The starting design was an 87-residue minibinder set against an HTH LytTR-type domain-containing protein from an unclassified Pseudomonas. None of these binders was made or assayed, so every structure and outcome is a prediction.

Target sequence: MILKAYRDARFHYMNAREFAAFKADNKYLVGVTAGGREWLLQEGLTLKAIEALLPDMVRLNRGVLVKRALLTEIIRVRVGSNIAITVVTTVGNYTLARRNCVKTIVEIIEHNLRRKKARIYPLESPE

Starting binder: MEEVIRKLKEKLRDKYGIPQKNIDKVVALFLEKAKKHDPLKALIIALAEVYVGDDLGFTDKERNKISRALYEVVKIEKEKIEREANQ

The binder met the target mainly through its third and fourth helices. On helix 3, I44, L47, A48, E49 and V52 covered a hydrophobic helical face formed by target C101, V102, I105, V106 and I109. Binder K41 paired with target E110, while binder Y51 reached the target strand carrying I74 and R76. Binder D54 and D60 formed salt bridges to target arginines, and on helix 4, Y71 lay against target loop residues I120 and Y121.

Each variant was built on and compared with the parent, meaning the best design up to that point. All substitutions were in the binder.

A48F replaced a small helix 3 residue that sat against target V102 and I105. The variant ranked far worse, and no reliable complex could be modelled. A phenyl ring probably could not fit where a methyl group had let the two helices approach closely.

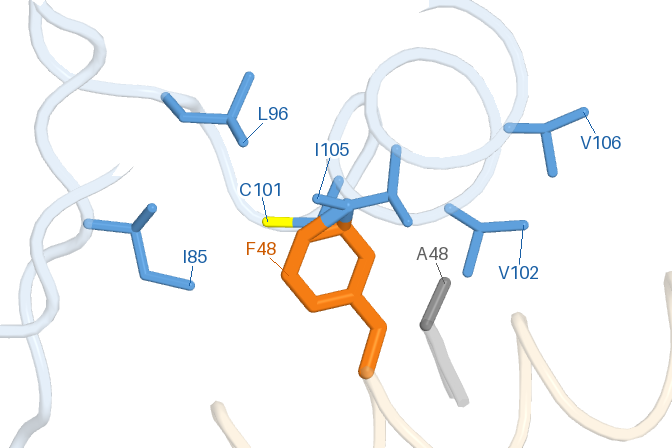
A48F is shown near target V102, I105 and V106, with the old side chain in gray, the new one in orange and target residues in blue. Throughout, dashed lines are the polar contacts of just the one model drawn; the text goes by what most predictions agree on, which may be fewer bonds.

V73A shortened a helix 4 residue that had no consistent contact with the target. The predicted effect was positive, and this variant became the parent. The alanine made no steady contact either, and binder R63 now lay near the like-charged target R78, so the contacts did not explain the gain. Alanine favors helices more than valine does, which may have helped the binder's own fold.

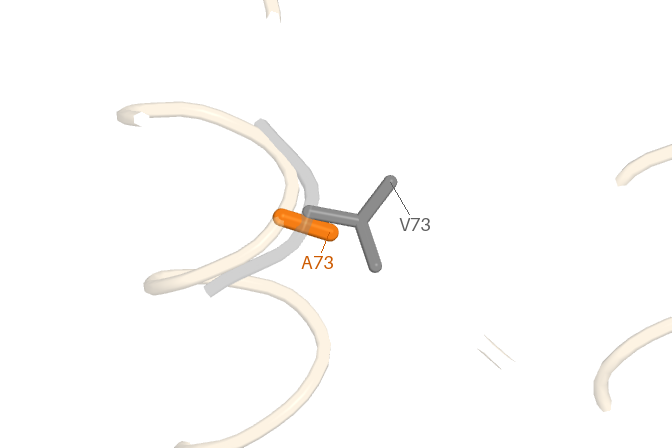
V73A is shown with no target residue close enough to draw.

L47M changed a helix 3 side chain resting on target I109. It ranked about level with the parent and was not kept. Methionine touched the same isoleucine, suggesting that these similarly sized hydrophobic residues did much the same job.

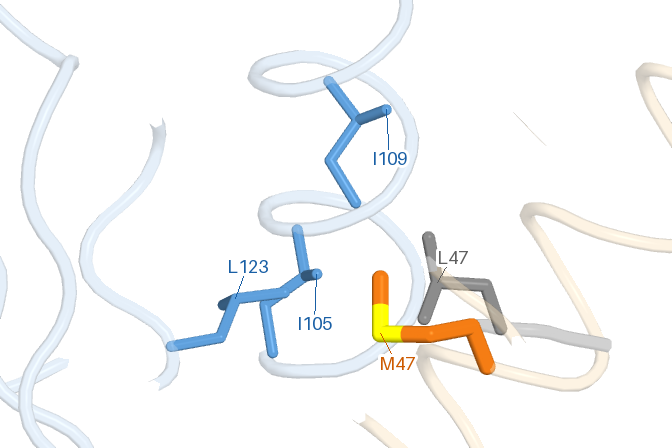
L47M is shown with target I105, I109 and L123.

E49R reversed the charge of a helix 3 residue lying against target V102. The predicted effect was neutral, and the parent stayed. Arginine preserved the contact, which probably relied on the hydrocarbon stem that both side chains have.

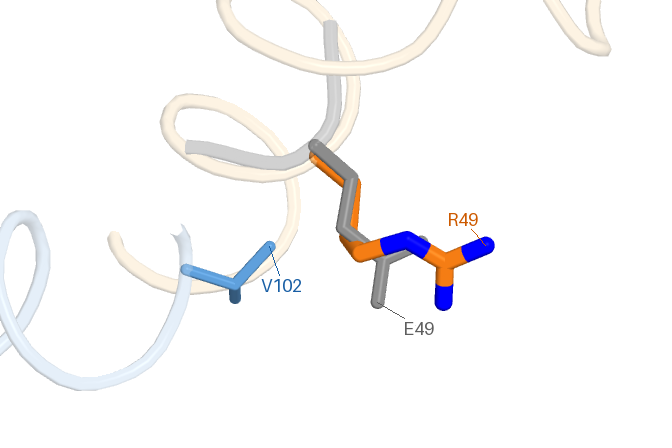
E49R is shown beside target V102.

A48F was then tried on the parent carrying V73A, where A48 still met target V102 and I105. Again it ranked far worse and gave no dependable binding mode. The change in helix 4 had apparently made no room for the ring.

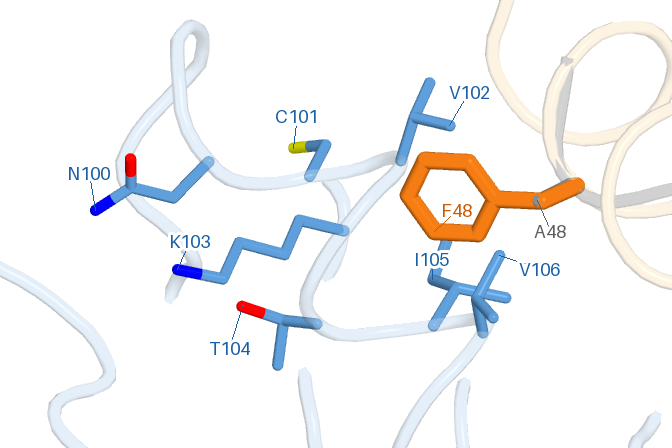
The A48F variant is laid onto the earlier design's pose, near target C101, V102, I105 and V106.

K78R exchanged one positive residue for another where helix 4 leaned on target L113. The ranking hardly moved, and lysine was retained. Arginine only grazed target L113 and R114. Elsewhere, binder D54 lost a salt bridge to target R76 while binder R63 moved away from target R78, changes that may have offset each other.

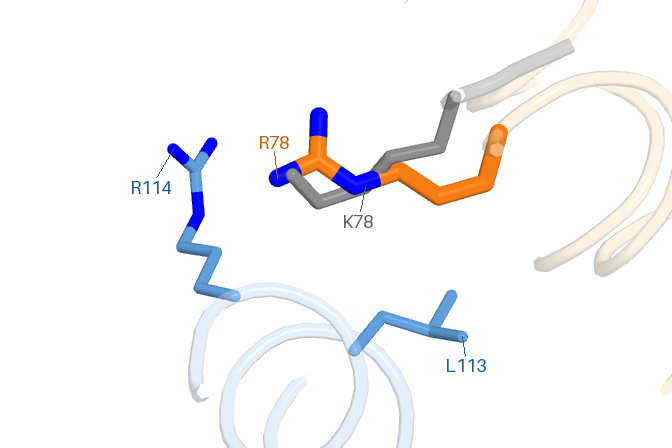
K78R is shown with target L113 and R114.

K61A removed a helix 4 lysine that just reached target E127. This variant ranked about the same and was set aside. Alanine had no lasting target contact, and the same two changes appeared at binder D54 and R63. The lysine's marginal contact seemed to contribute little.

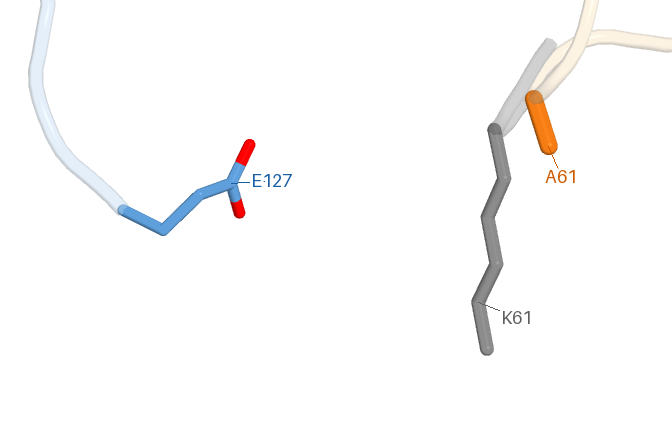
K61A is shown near target E127.

I44L/A48P/E82N altered I44, which lay on target V106 and I109, A48, which met target V102 and I105, and E82, which brushed target K116. The predicted effect was strongly negative, with no credible placement on the target. Proline was a plausible cause because it interrupts a helix's backbone hydrogen bonds, but the three substitutions were not separated.

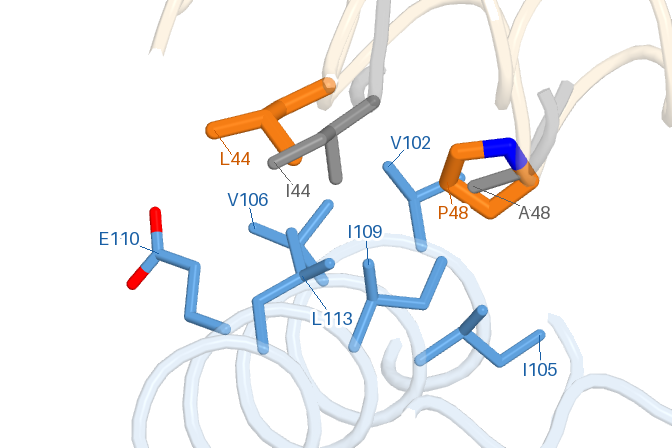
I44L and A48P are shown against target V102, I105, V106 and I109.

N64T changed a helix 4 asparagine that touched target L123 and hydrogen-bonded to target S125. It ranked worse. Threonine held no steady contact, probably because its shorter, branched side chain could not reach the target loop in the same way.

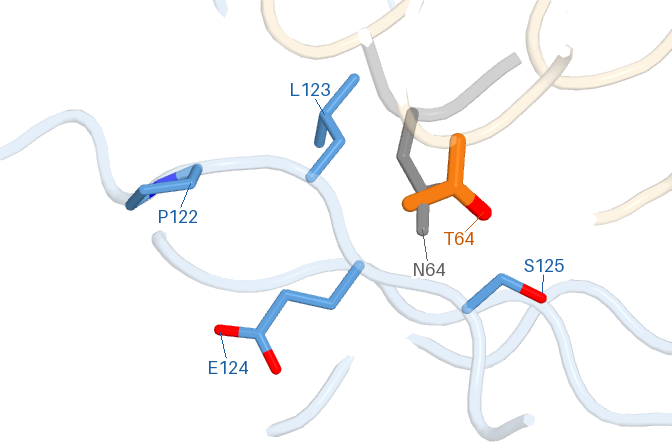
N64T is shown beside target P122, L123, E124 and S125.

E49F/G53P/K78V involved E49 on target V102, the loop residue G53 at the edge of target R76, and K78 on target L113. The predicted effect was negative. F49 and V78 kept their partners, and P53 met target I83. Binder Y51 gained target I120 but lost target I85 and a hydrogen bond to the backbone of target R76, and binder D54 lost its salt bridge to that arginine. Proline may have reshaped the loop between them, although its effect was not isolated.

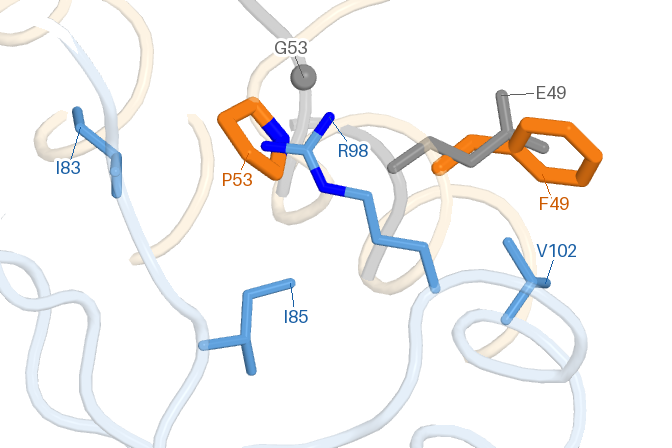
G53P and E49F are shown with target I83, I85, R98 and V102.

I44W enlarged the helix 3 residue seated on target V106 and I109. The variant ranked far worse and could not be placed with confidence. As at position 48, the likely trouble was too much bulk between closely fitted helices.

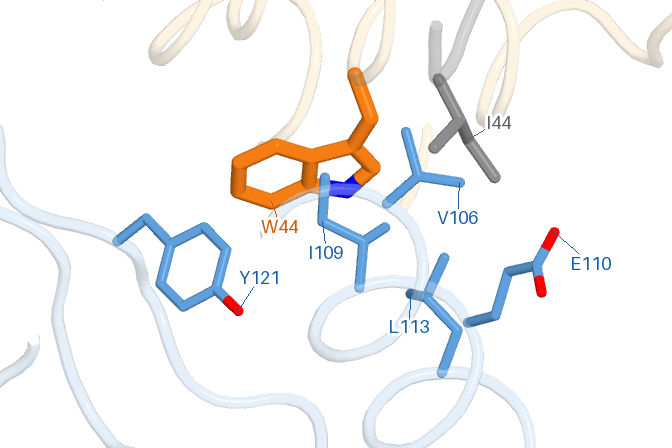
I44W is shown among target V106, I109, E110 and L113.

I45R/D54A/K61D changed I45 and K61, which lightly touched target V106 and E127 respectively, and loop residue D54, which paired with target R76 and contacted target I83. It ranked far below the parent. R45 lay against target V106, but A54 and D61 had no stable partners, and binder D60 also lost its salt bridge to target R76. Poorer charge pairing around that arginine may have mattered, though no single substitution could be blamed.

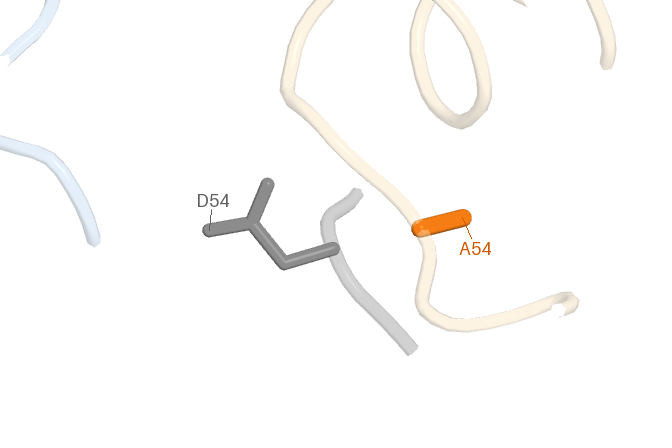
D54A is shown with the old binder laid onto the new pose and no target residue near enough to draw.

L47N put a polar amide in place of the leucine on target I109. The variant ranked better and became the parent, now carrying V73A/L47N. Asparagine kept the contact with target I109, and binder I44 gained one with target E110. Since methionine had changed little, a smaller or more polar side chain may have let helix 3 settle more favorably.

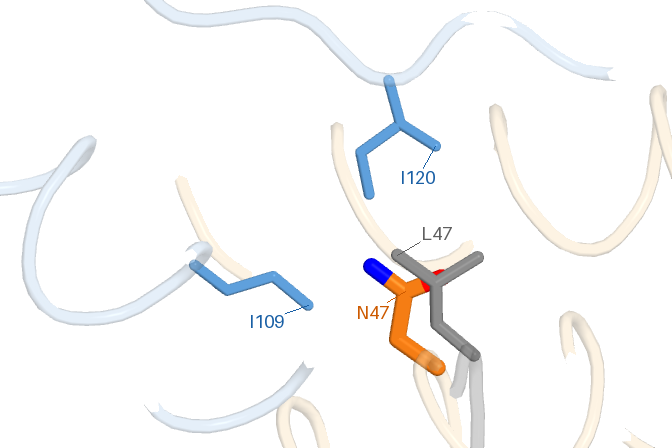
L47N is shown with target I109 and I120.

K41N replaced the helix 3 lysine that formed a salt bridge with target E110. The predicted effect was large and negative, and no convincing complex emerged. Asparagine is shorter and uncharged, so the result suggested that the ion pair helped anchor this end of the helix.

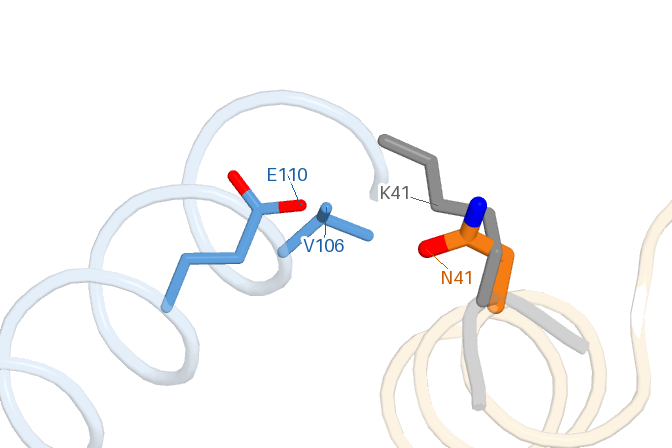
K41N is shown near target V106 and E110.

E49A/Y51I/V52A trimmed three helix 3 residues. E49 had touched target V102, and V52 target C101 and V102. Y51 had nestled among target I74, R76, I85, I105, I120 and P122, with hydrogen bonds to the target backbone. The variant ranked far worse. I51 kept a backbone hydrogen bond to target R76 but otherwise met only target I105 and P122. A49 skimmed target V102, the A52 backbone bonded to target R98, and binder D54 lost its salt bridges to target R76 and R98. Losing the tyrosine's broad contacts was a likely cause, but it was not tested alone.

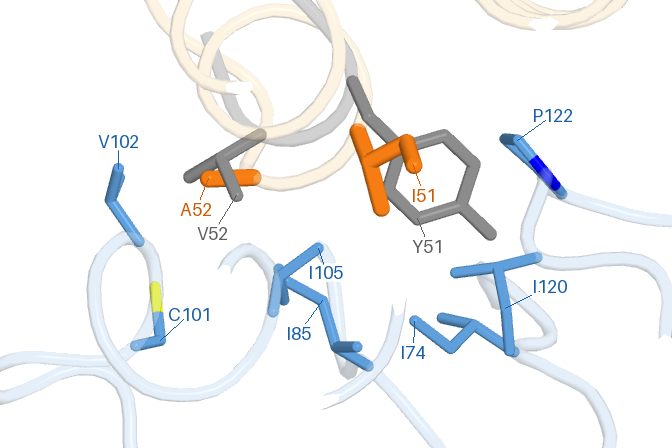
Y51I and V52A are shown with target I74, I85, C101, V102, I105 and P122.

K75V replaced a helix 4 lysine in glancing contact with target L113. Its predicted effect was neutral, so the parent was unchanged. Valine only brushed target L113 and A118, as might be expected of a peripheral position.

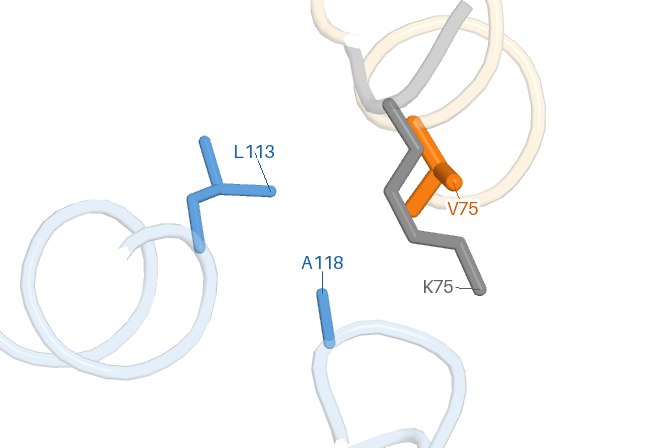
K75V is shown beside target L113 and A118.

V52A/R63V/K75V changed V52, on target C101 and V102, R63, against the like-charged target R76, and K75, at the fringe of target L113. It ranked better, and all three substitutions were carried forward. The A52 backbone hydrogen-bonded to target R98, V63 stayed against target R76, and V75 grazed target L113 and K117. Binder G53 gained a backbone hydrogen bond to target R76 and binder E82 a salt bridge to target K116, while binder Y51 lost its hydrogen bond to target I74 and binder D54 its bridge to target R76. Relief of repulsion at position 63 was a reasonable explanation, but its share could not be separated from the others.

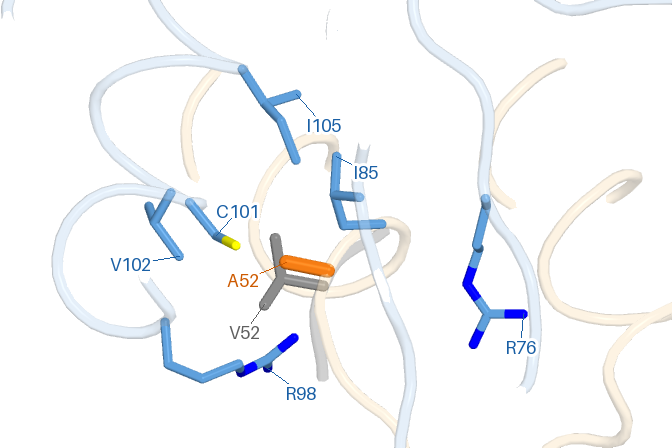
V52A is shown with target R76, R98, C101 and V102.

A48M/D60E/K61R altered A48, enclosed by target V102, I105 and V106, D60, paired with target R76 and R78, and K61, now against target E124. The predicted effect was strongly negative, leaving no trustworthy model of the complex. Both helix 4 substitutions preserved charge, so crowding at position 48 seemed likeliest, in line with A48F, though the others may have contributed.

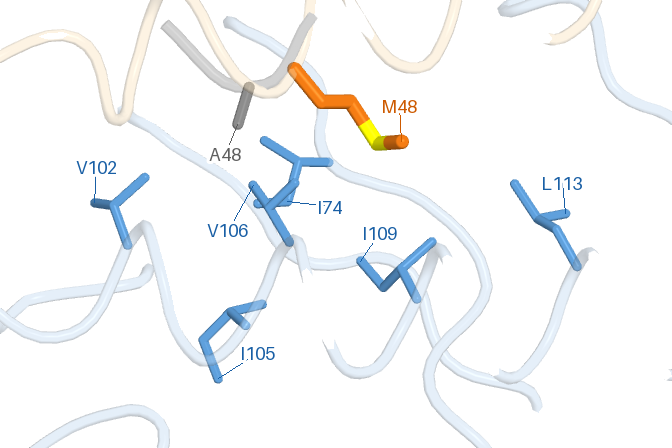
A48M is shown among target V102, I105, V106 and I109.

Y71K replaced the helix 4 tyrosine that spread across target I109 and the loop from K117 to Y121, hydrogen-bonding to the backbone of target K117. It ranked far worse. Lysine found no steady partner, and binder N47 and Y51 both lost contact with target Y121. The ring probably held the target loop where other binder residues could engage it.

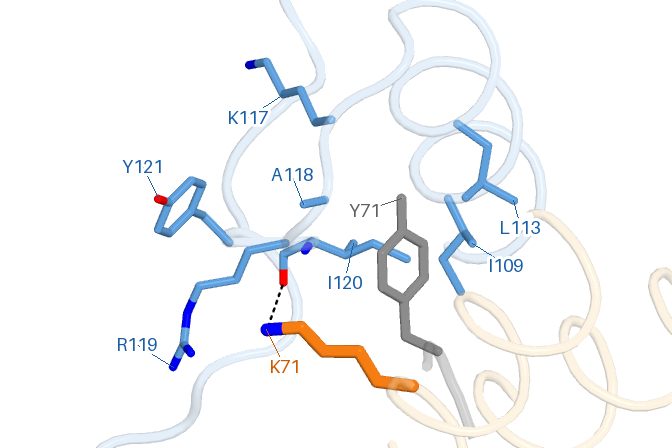
Y71K is shown with target I109, L113 and K117 through Y121.

The best design overall carried L47N/V52A/R63V/V73A/K75V. It ranked far better than the start, and its interface was predicted with confidence.

Final binder: MEEVIRKLKEKLRDKYGIPQKNIDKVVALFLEKAKKHDPLKALIIANAEVYAGDDLGFTDKEVNKISRALYEAVVIEKEKIEREANQ

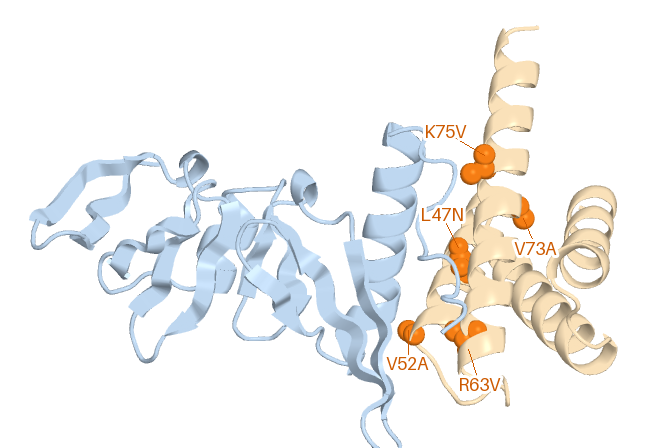
The final complex is shown with the target in pale blue, the binder in pale orange and side chains that differ from the start as orange spheres.

For this target, the predictions favor a helix 3 that fits closely against the hydrophobic face from target V102 to I109, with isoleucine at binder position 44 and alanine at 48. They favor tyrosine at 71 to engage the target loop and, on evidence from a combined variant, at 51 to span the target's strands and helix. The preferred charges complement the target, with lysine at 41 facing target E110 and, less certainly, aspartates at 54 and 60 and an uncharged residue at 63 near target R76 and R78.

Asparagine suits binder positions 47 and 64, which in the final model hydrogen-bonded to target Y121 and the backbone of target P122, respectively. Alanine suits 73, away from the interface, while 49, 61, 75 and 78 each tolerated a single substitution. The predictions argue against bulky rings at 44 or 48, against giving up binder K41 or Y71 and, more tentatively, against proline in helix 3 or the loop that follows it.